Designing a minibinder against a Bacillota HD/PDEase domain-containing protein

The site on this HD/PDEase domain-containing protein from Bacillota posed a problem of polar recognition. Its helices and loops mixed arginines and lysines with acids, amides and a few aromatic rings. Such groups are comfortable in water, so a binder has to repay the cost of covering them with well-placed partners.

Target sequence: MDDKVDLIIKNNIFKYNLRKIEDLEKNRKYCKHDMQHFLDVARIMYIISLENDFNIPKYIIYTTALLHDIGRGEQYENGTAHNIASVQIAKEILHQCEYGDKQIDEILEAIGNHRNDTESFEGLSNLLYKCDKLSRDCVHCEASEGCKWPLGKRNFKINY

Starting binder, 87 residues: GDDDDDDEEYSEEEEEDMYEARYVAFMYTFTDKYGMSEEEAEAKTAKAMASYFGRVEAVAKRNNFTAKQAMKYRRKYYRDHPEEALQ

The two are predicted to dock like this:
């Protein structure tokens, strides 16, 4: 794994916001947003990228997945949409971890774009959106009766 | 179409996300800051949610907001008035 991903997970802003999400979500009944979720998303994104020869660097995929919901704590505290809050927080983390400006722009575009509901996985945005949904285990979900996902989008089989 | 259908679909998903986020925030406030049991907090949260969104919906209706405008207003209202649901 690229040293930059290691810098992300050790970054103080990242750790602070991850802990905030964990604390605020202790009473959340639906899918939580924790480190395991972020890693599951990253792994599925990388698998699909390899299967389709998208040629997205592994560390860009992992960085994008690790940061895509980092703003959930701020959403809970002040109502900012989580993708917008995630872009703001991720920008500072990426700058501190010395990512290039072009890389930062690409990652933030993917995190901020919550309207990429197409059939294509191609593109960092599309890949993130689809793999985020694919990462959830709906077979063992204890909150299935209250879940707002259409049945056709839920994961009743192991897909990746 | 070529109208706002895609924006309305994304707005609905975003709106559900905001509703759940406000529910989580109220539950946290009642359990962790006010020391309520989960059962007590659930009852209090249901009332707080109904009151909070009722006030916001009245403003949205009065000003004839679109779904997107109403969502933007709810976000701002939540940020500016986090304590009103507790009164």
């Amino acid at each position: 794994m690229d040293d930059k991903v290691d810098l992300i997970i050790k970054n103080n802003i990242f750790k602070y916001n991850l802990r905030k999400i964990e604390d605020l979500e202790k009473n959340r009944k639906y899918c939580k947003h924790d480190m395991q979720h972020f890693l599951d998303v990253a792994r599925i994104m990388y698998i699909i990228s390899l299967e389709n020869d998208f040629n997205i660097p592994k560390y860009i995929i992992y960085t994008t997945a690790l940061l895509h919901d980092i703003g959930r704590g701020e959403q809970y505290e002040n109502g900012t949409a989580h993708n917008i809050a995630s872009v703001q927080i991720a920008k500072e983390i990426l700058h501190q971890c010395e990512y290039g400006d072009k890389q930062i722009d690409e990652i933030l575009e993917a995190i901020g774009n919550h309207r990429n509901d197409t059939e294509s996985f191609e593109g960092l945005s599309n890949l993130l959106y689809k793999c985020d949904k694919l990462s959830r285990d709906c077979v063992h979900c204890e909150a299935s009766e209250g879940c707002k996902w259409p049945l056709g989008k839920r994961n009743f089989k192991i897909n990746y | 179409g070529d109208d706002d259908d895609d924006d309305e679909e994304y707005s609905e998903e975003e709106e559900e996300d905001m509703y759940e986020a406000r529910y989580v925030a109220f539950m946290y406030t009642f359990t962790d800051k006010y020391g309520m049991s989960e059962e007590e907090a659930e009852a209090k949260t249901a009332k707080a949610m109904a009151s909070y969104f009722g006030r916001v919906e009245a403003v949205a209706k009065r000003n004839n907001f679109t779904a997107k405008q109403a969502m933007k207003y709810r976000r701002k209202y939540y940020r500016d008035h986090p304590e009103e649901a507790l009164q």

All structures and binding effects described here were computed, and none was measured.

In the starting model, the binder's first helix made most of the contacts. Its Glu13, Asp17, Glu20 and Asp32 formed salt bridges with target Lys133, Arg72, Arg28 and Lys26, respectively, while its Ala21 and Val24 lay against target Tyr76. The second helix offered acids to target Lys29, and the third reached the target around Asn78. A script chose the swaps, applying each set to the running best.

Under A25Y/T29L/M71H, predicted affinity for the target went up. Binder Ala25 had only grazed target Tyr76, whereas the tyrosine rested against both Tyr76 and Glu77. Binder positions 29 and 71 made no lasting contact before or after. The ring's added coverage was the likeliest source of the gain, though no swap was tested alone. All three were carried forward.

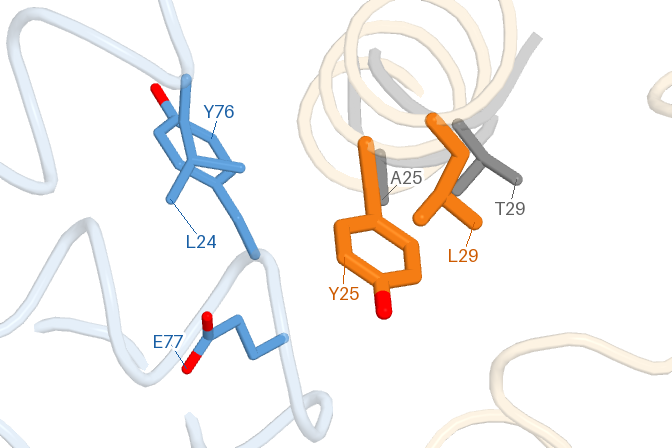
A25Y and T29L near target Leu24, Tyr76 and Glu77, with old side chains in gray, new ones in orange and target residues in blue. Only one of the repeated predictions is pictured each time, with dashes for its possible hydrogen bonds; only those that persist from model to model count as bonds in the text.

Against the running best, the E13G/A21L/V24F variant lost heavily on predicted affinity. It gave no reliable bound structure, so only the old contacts could be read. Binder Glu13 had paired with target Lys133 and hydrogen-bonded to Tyr129, which glycine cannot do. Binder Ala21 had sat against target Gln75 and Tyr76, and binder Val24 against target Glu25, Arg28 and Tyr76. Larger side chains may have crowded that patch. The swaps were discarded.

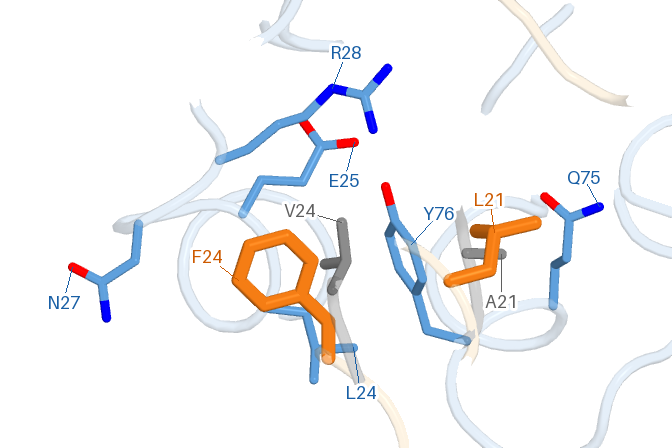
V24F and A21L beside target Glu25, Arg28, Gln75 and Tyr76.

Predicted binding by the E20R/M27S variant trailed that of the running best by a wide margin, and the complex could not be modelled with confidence. Binder Glu20 had formed a salt bridge with target Arg28 and leaned on Tyr30, while binder Met27 had lain against target Asn27. An arginine at position 20 would face another positive charge, making repulsion a plausible cause. Neither swap was kept.

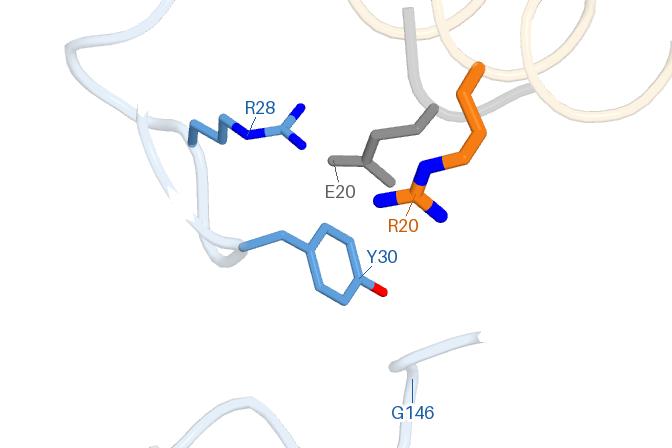
E20R near target Arg28 and Tyr30.

Under E14G/E16R/A21P, computed affinity dropped sharply, again without a dependable placement of the binder. Binder Glu14 had made no steady contact, but binder Glu16 had touched target Lys148, where arginine would bring like charges together. Proline replaced the alanine facing target Gln75 and Tyr76. Both proline and glycine tend to destabilize a helix, so the main binding helix itself may have suffered. The variant was dropped.

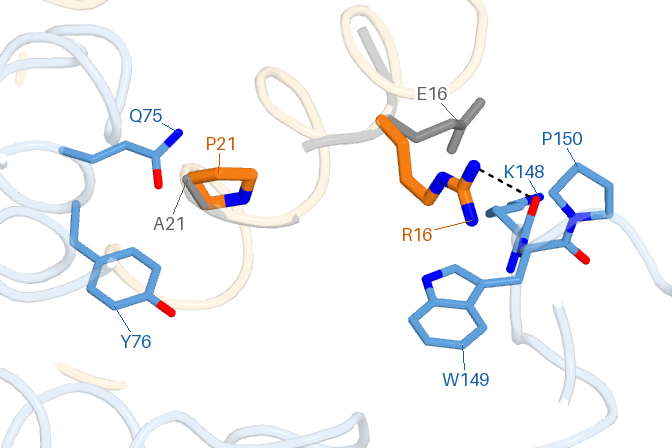
A21P and E16R with target Gln75, Tyr76 and Lys148.

Against the running best, the E20D/V24T/D32K variant won on predicted affinity. The shorter acid at binder position 20 kept the salt bridge to target Arg28 but left Tyr30. Threonine, close to valine in shape, preserved the packing at position 24 and added a hydrogen bond to that same arginine. Binder Lys32 gave up the bridge to target Lys26 and found no steady partner in this model. Better polar pairing around target Arg28 may have outweighed the losses. This became the running best.

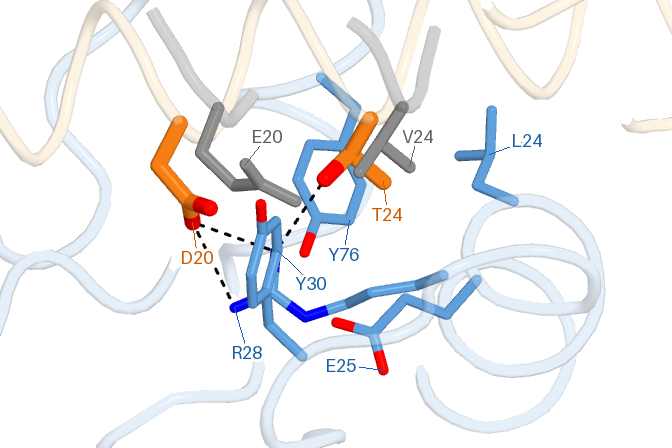
V24T and E20D around target Arg28, Tyr30 and Tyr76.

Modelled binding by the E16Q/Y28W/K32Q variant resembled that of the running best. Binder Gln16 lay more fully against target Lys148 than the glutamate had. Like the tyrosine before it, binder Trp28 covered target Leu24, and it hydrogen-bonded to the backbone of Asp23. Binder Gln32 touched target Lys26 and hydrogen-bonded to Asn27. However, the bridge from binder Asp20 to target Arg28 disappeared, so gains and losses may have cancelled. The running best stayed.

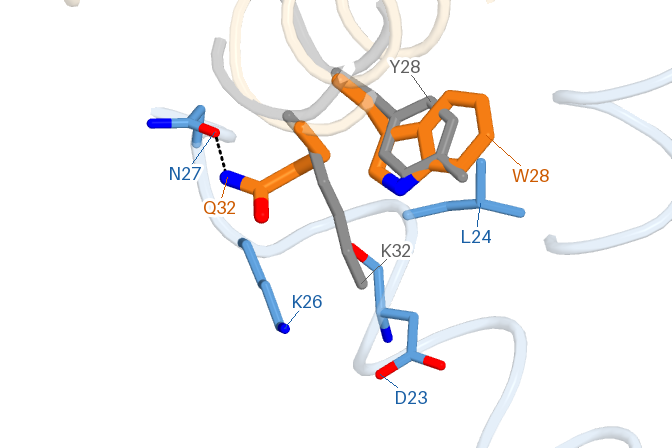
Y28W and K32Q beside target Asp23, Leu24, Lys26 and Asn27.

Under E13Y/D20G, predicted affinity fell steeply, and no credible complex emerged. The swaps removed the binder acids that had paired with target Lys133 and Arg28. Neither tyrosine nor glycine can supply a negative charge, and glycine could also have loosened the helix. Their separate costs could not be told apart, and both were discarded.

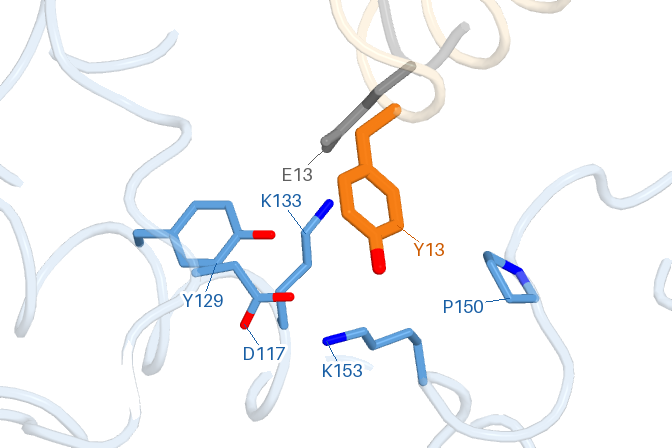
E13Y near target Tyr129 and Lys133.

Against the running best, the Y28W/K32T variant roughly tied on computed affinity. Binder Trp28 retained the tyrosine's contact with target Leu24 but not with Asp23, and binder Tyr25 slipped off Leu24. Binder Thr32 touched and hydrogen-bonded to target Lys26, where the lysine had been unengaged. Once again, a larger ring and a neutral polar residue rearranged this edge without a net benefit. Neither was adopted.

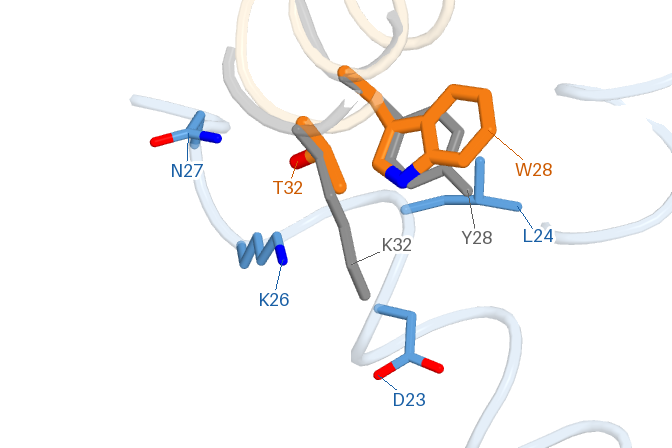
Y28W and K32T with target Asp23, Leu24 and Lys26.

Predicted binding by the Y19F/E42K variant fell short of the running best. Binder position 19 stayed clear of the target with either ring. Binder Glu42, on the second helix, had brushed target Lys29, and the lysine lost that contact. Reversing a charge near a target lysine may have been the cost, which a new hydrogen bond from binder Glu14 to target His114 did not make up. The swaps were set aside.

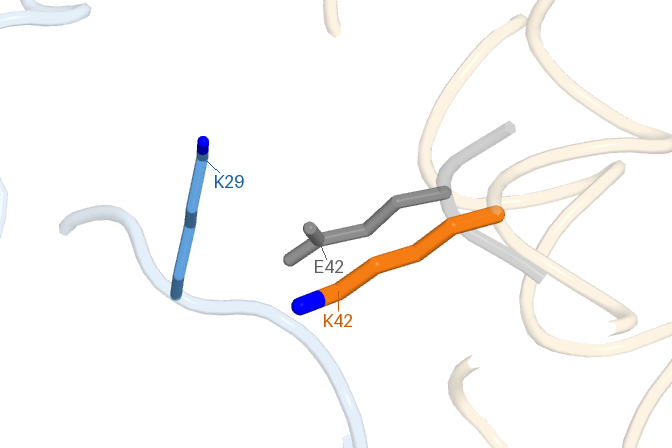
E42K near target Lys29.

Under E16F/Y19W/R79K, modelled affinity held about steady. Binder Phe16 spread over target Lys148 and Trp149, where the glutamate had only skimmed Lys148. Position 19 remained out of contact, and binder Lys79 lost the arginine's faint touch on target Asn78. Elsewhere, binder Glu13 reached target Trp149 and binder Arg75 reached target Gly79. The extra packing brought no evident advantage, and the running best was unchanged.

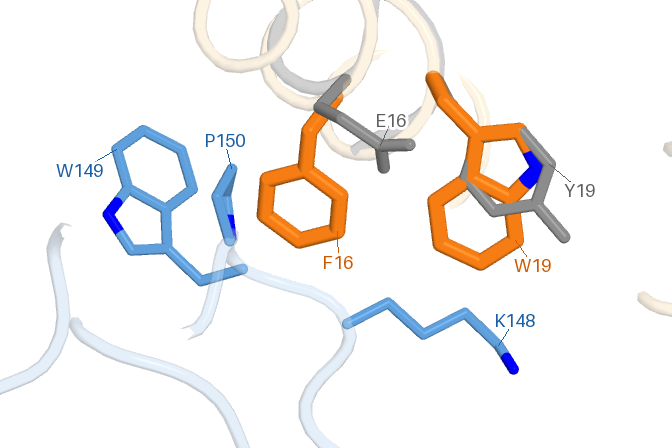
E16F and Y19W with target Lys148, Trp149 and Pro150.

Against the running best, the E38P/N63K variant came out ahead on predicted affinity. Both swaps lay in the binder's second helix. Pro38 only grazed target Asn27, as the glutamate had, and position 63 made no steady contact in either form. The contacts did not explain the gain. Both swaps were carried forward.

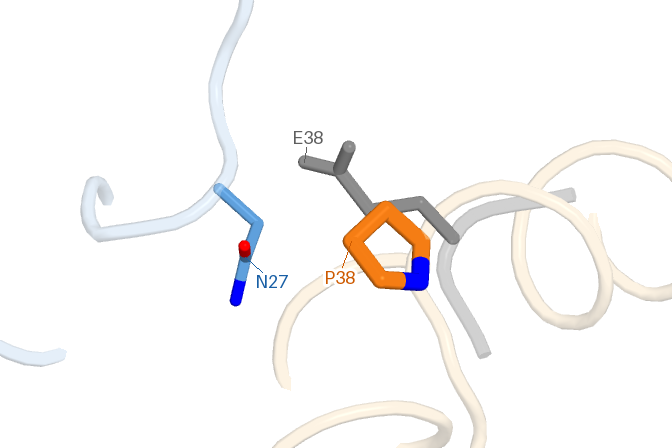
E38P near target Asn27.

Computed binding by the E13M/Y25K variant lagged far behind that of the running best. Binder Met13 lost the salt bridge to target Lys133 and made only glancing contact with His114 and Tyr129. Binder Lys25 hydrogen-bonded to the backbone of target Glu77 but surrendered the ring's packing on Leu24, Tyr76 and Glu77. Binder Glu16 also left target Lys148. Although binder Asp17 and Tyr23 gained packing on target His82 and Tyr30, respectively, that apparently could not replace a charge pair and a broad aromatic contact. The variant was discarded.

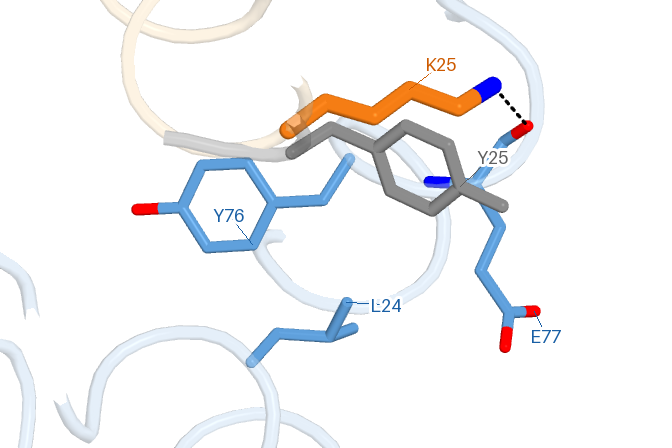
Y25K beside target Leu24, Tyr76 and Glu77.

Under D17S/T24S/Y25L, predicted affinity went down sharply, leaving no trustworthy bound model. Binder Asp17 had bridged to target Arg72 and hydrogen-bonded to Gln75 and His82, a network that an uncharged serine would struggle to hold. Serine at position 24 lacked the methyl group of the threonine that had sat against target Arg28 and Tyr76, and leucine at position 25 removed the ring beside target Tyr76. Any of these could have contributed, and none was kept.

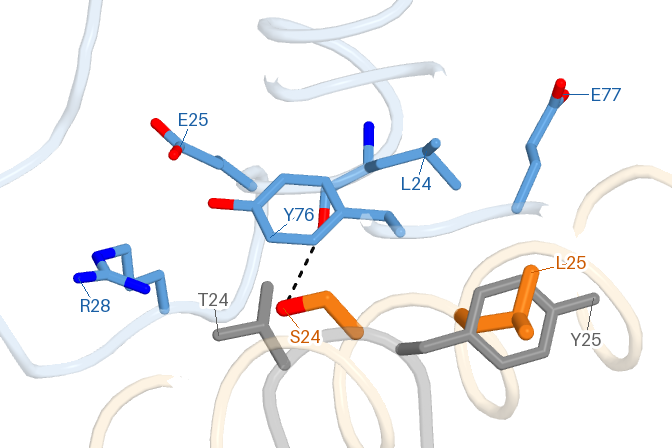
T24S and Y25L among target Leu24, Arg28, Tyr76 and Glu77.

Against the running best, the M27S/Y78V variant won on modelled affinity. Binder position 27 stayed in marginal contact with target Asn27. On the third helix, binder Tyr78 had hydrogen-bonded to the backbone of target Gln75 and Tyr76 and covered Tyr76, Asn78 and Gly79. Valine touched only Gly79, but binder Arg22 took over the backbone hydrogen bonds, and binder Glu13 settled against target Tyr129. The smaller residue may have made room for the arginine. Serine's acceptability here also pointed to E20R as the likelier cause of the earlier E20R/M27S loss. Both new swaps joined the running best.

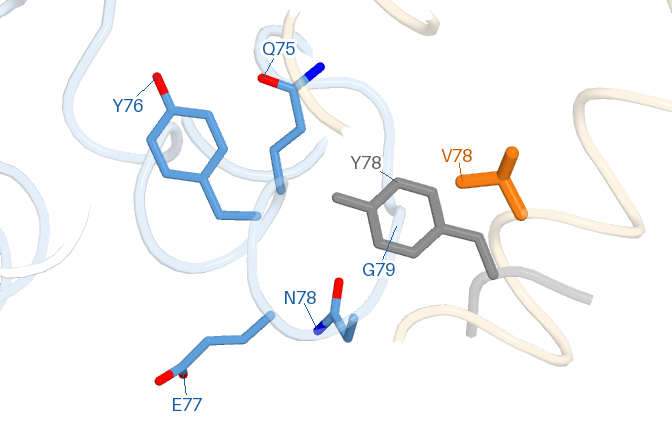
Y78V next to target Gln75, Tyr76, Asn78 and Gly79.

Predicted binding by the D20W/T31D/R79S variant trailed that of the running best. Binder Trp20 traded the salt bridge with target Arg28 for packing on Tyr30 and Lys148. Binder Asp31 kept the threonine's hydrogen bond to target Asn27 but not its packing, and position 79 remained peripheral. Binder Arg22 and Thr24 gained contact with target Tyr76 and Glu25, respectively, while binder Tyr23 left target Lys29. Losing the acid at position 20 was a plausible cause, though not an isolated one. The swaps were dropped.

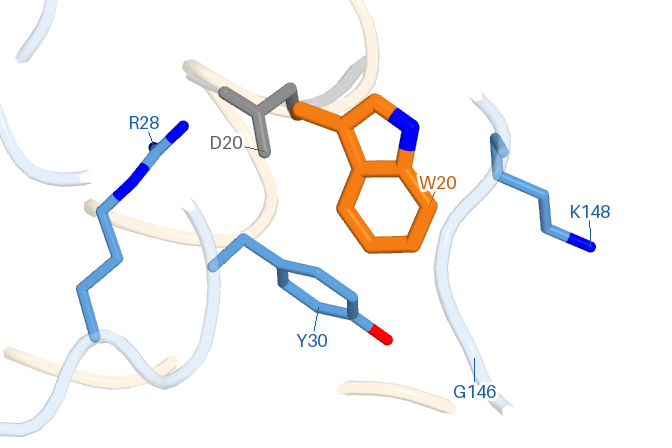
D20W with target Arg28, Tyr30 and Lys148.

The best design overall was therefore the M27S/Y78V variant, carrying E20D/V24T/A25Y/M27S/T29L/D32K/E38P/N63K/M71H/Y78V relative to the start. It was predicted to bind far better than the starting design, with a confidently modelled interface in which binder Lys32 now paired with target Asp23.

Final binder: GDDDDDDEEYSEEEEEDMYDARYTYFSYLFTKKYGMSPEEAEAKTAKAMASYFGRVEAVAKRKNFTAKQAHKYRRKYVRDHPEEALQ

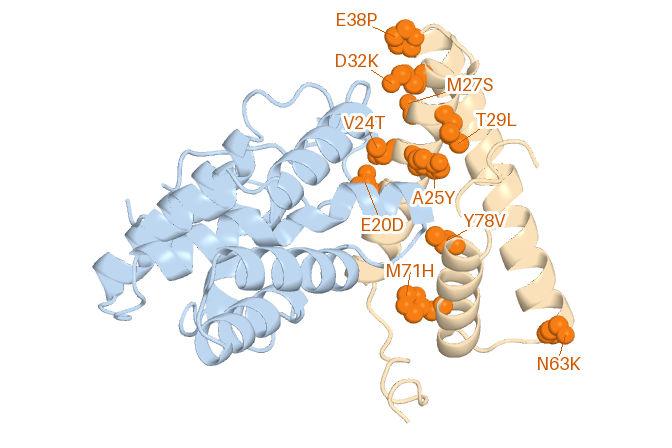
The whole final complex, with the target in pale blue, the binder in pale orange and side chains that differ from the start as orange spheres.

Because swaps always came in groups, the preferences at single positions remained inferences. The predictions favored a first helix with acids at positions 13, 17 and 20, facing target Lys133, Arg72 and Arg28. Around target Tyr76, they favored a small alanine at binder position 21, a threonine at 24 that also hydrogen-bonded to target Arg28, and a tyrosine at 25. A compact valine at binder position 78 went well with binder Arg22 reaching the target backbone. Binder positions 16, 28 and 32 tolerated some variety, though larger rings at 16 and 28 brought no net gain. The predictions argued against removing the three central acids, putting bulk or proline at position 21, giving up the ring at 25, and placing positive charges opposite target Arg28 or Lys29.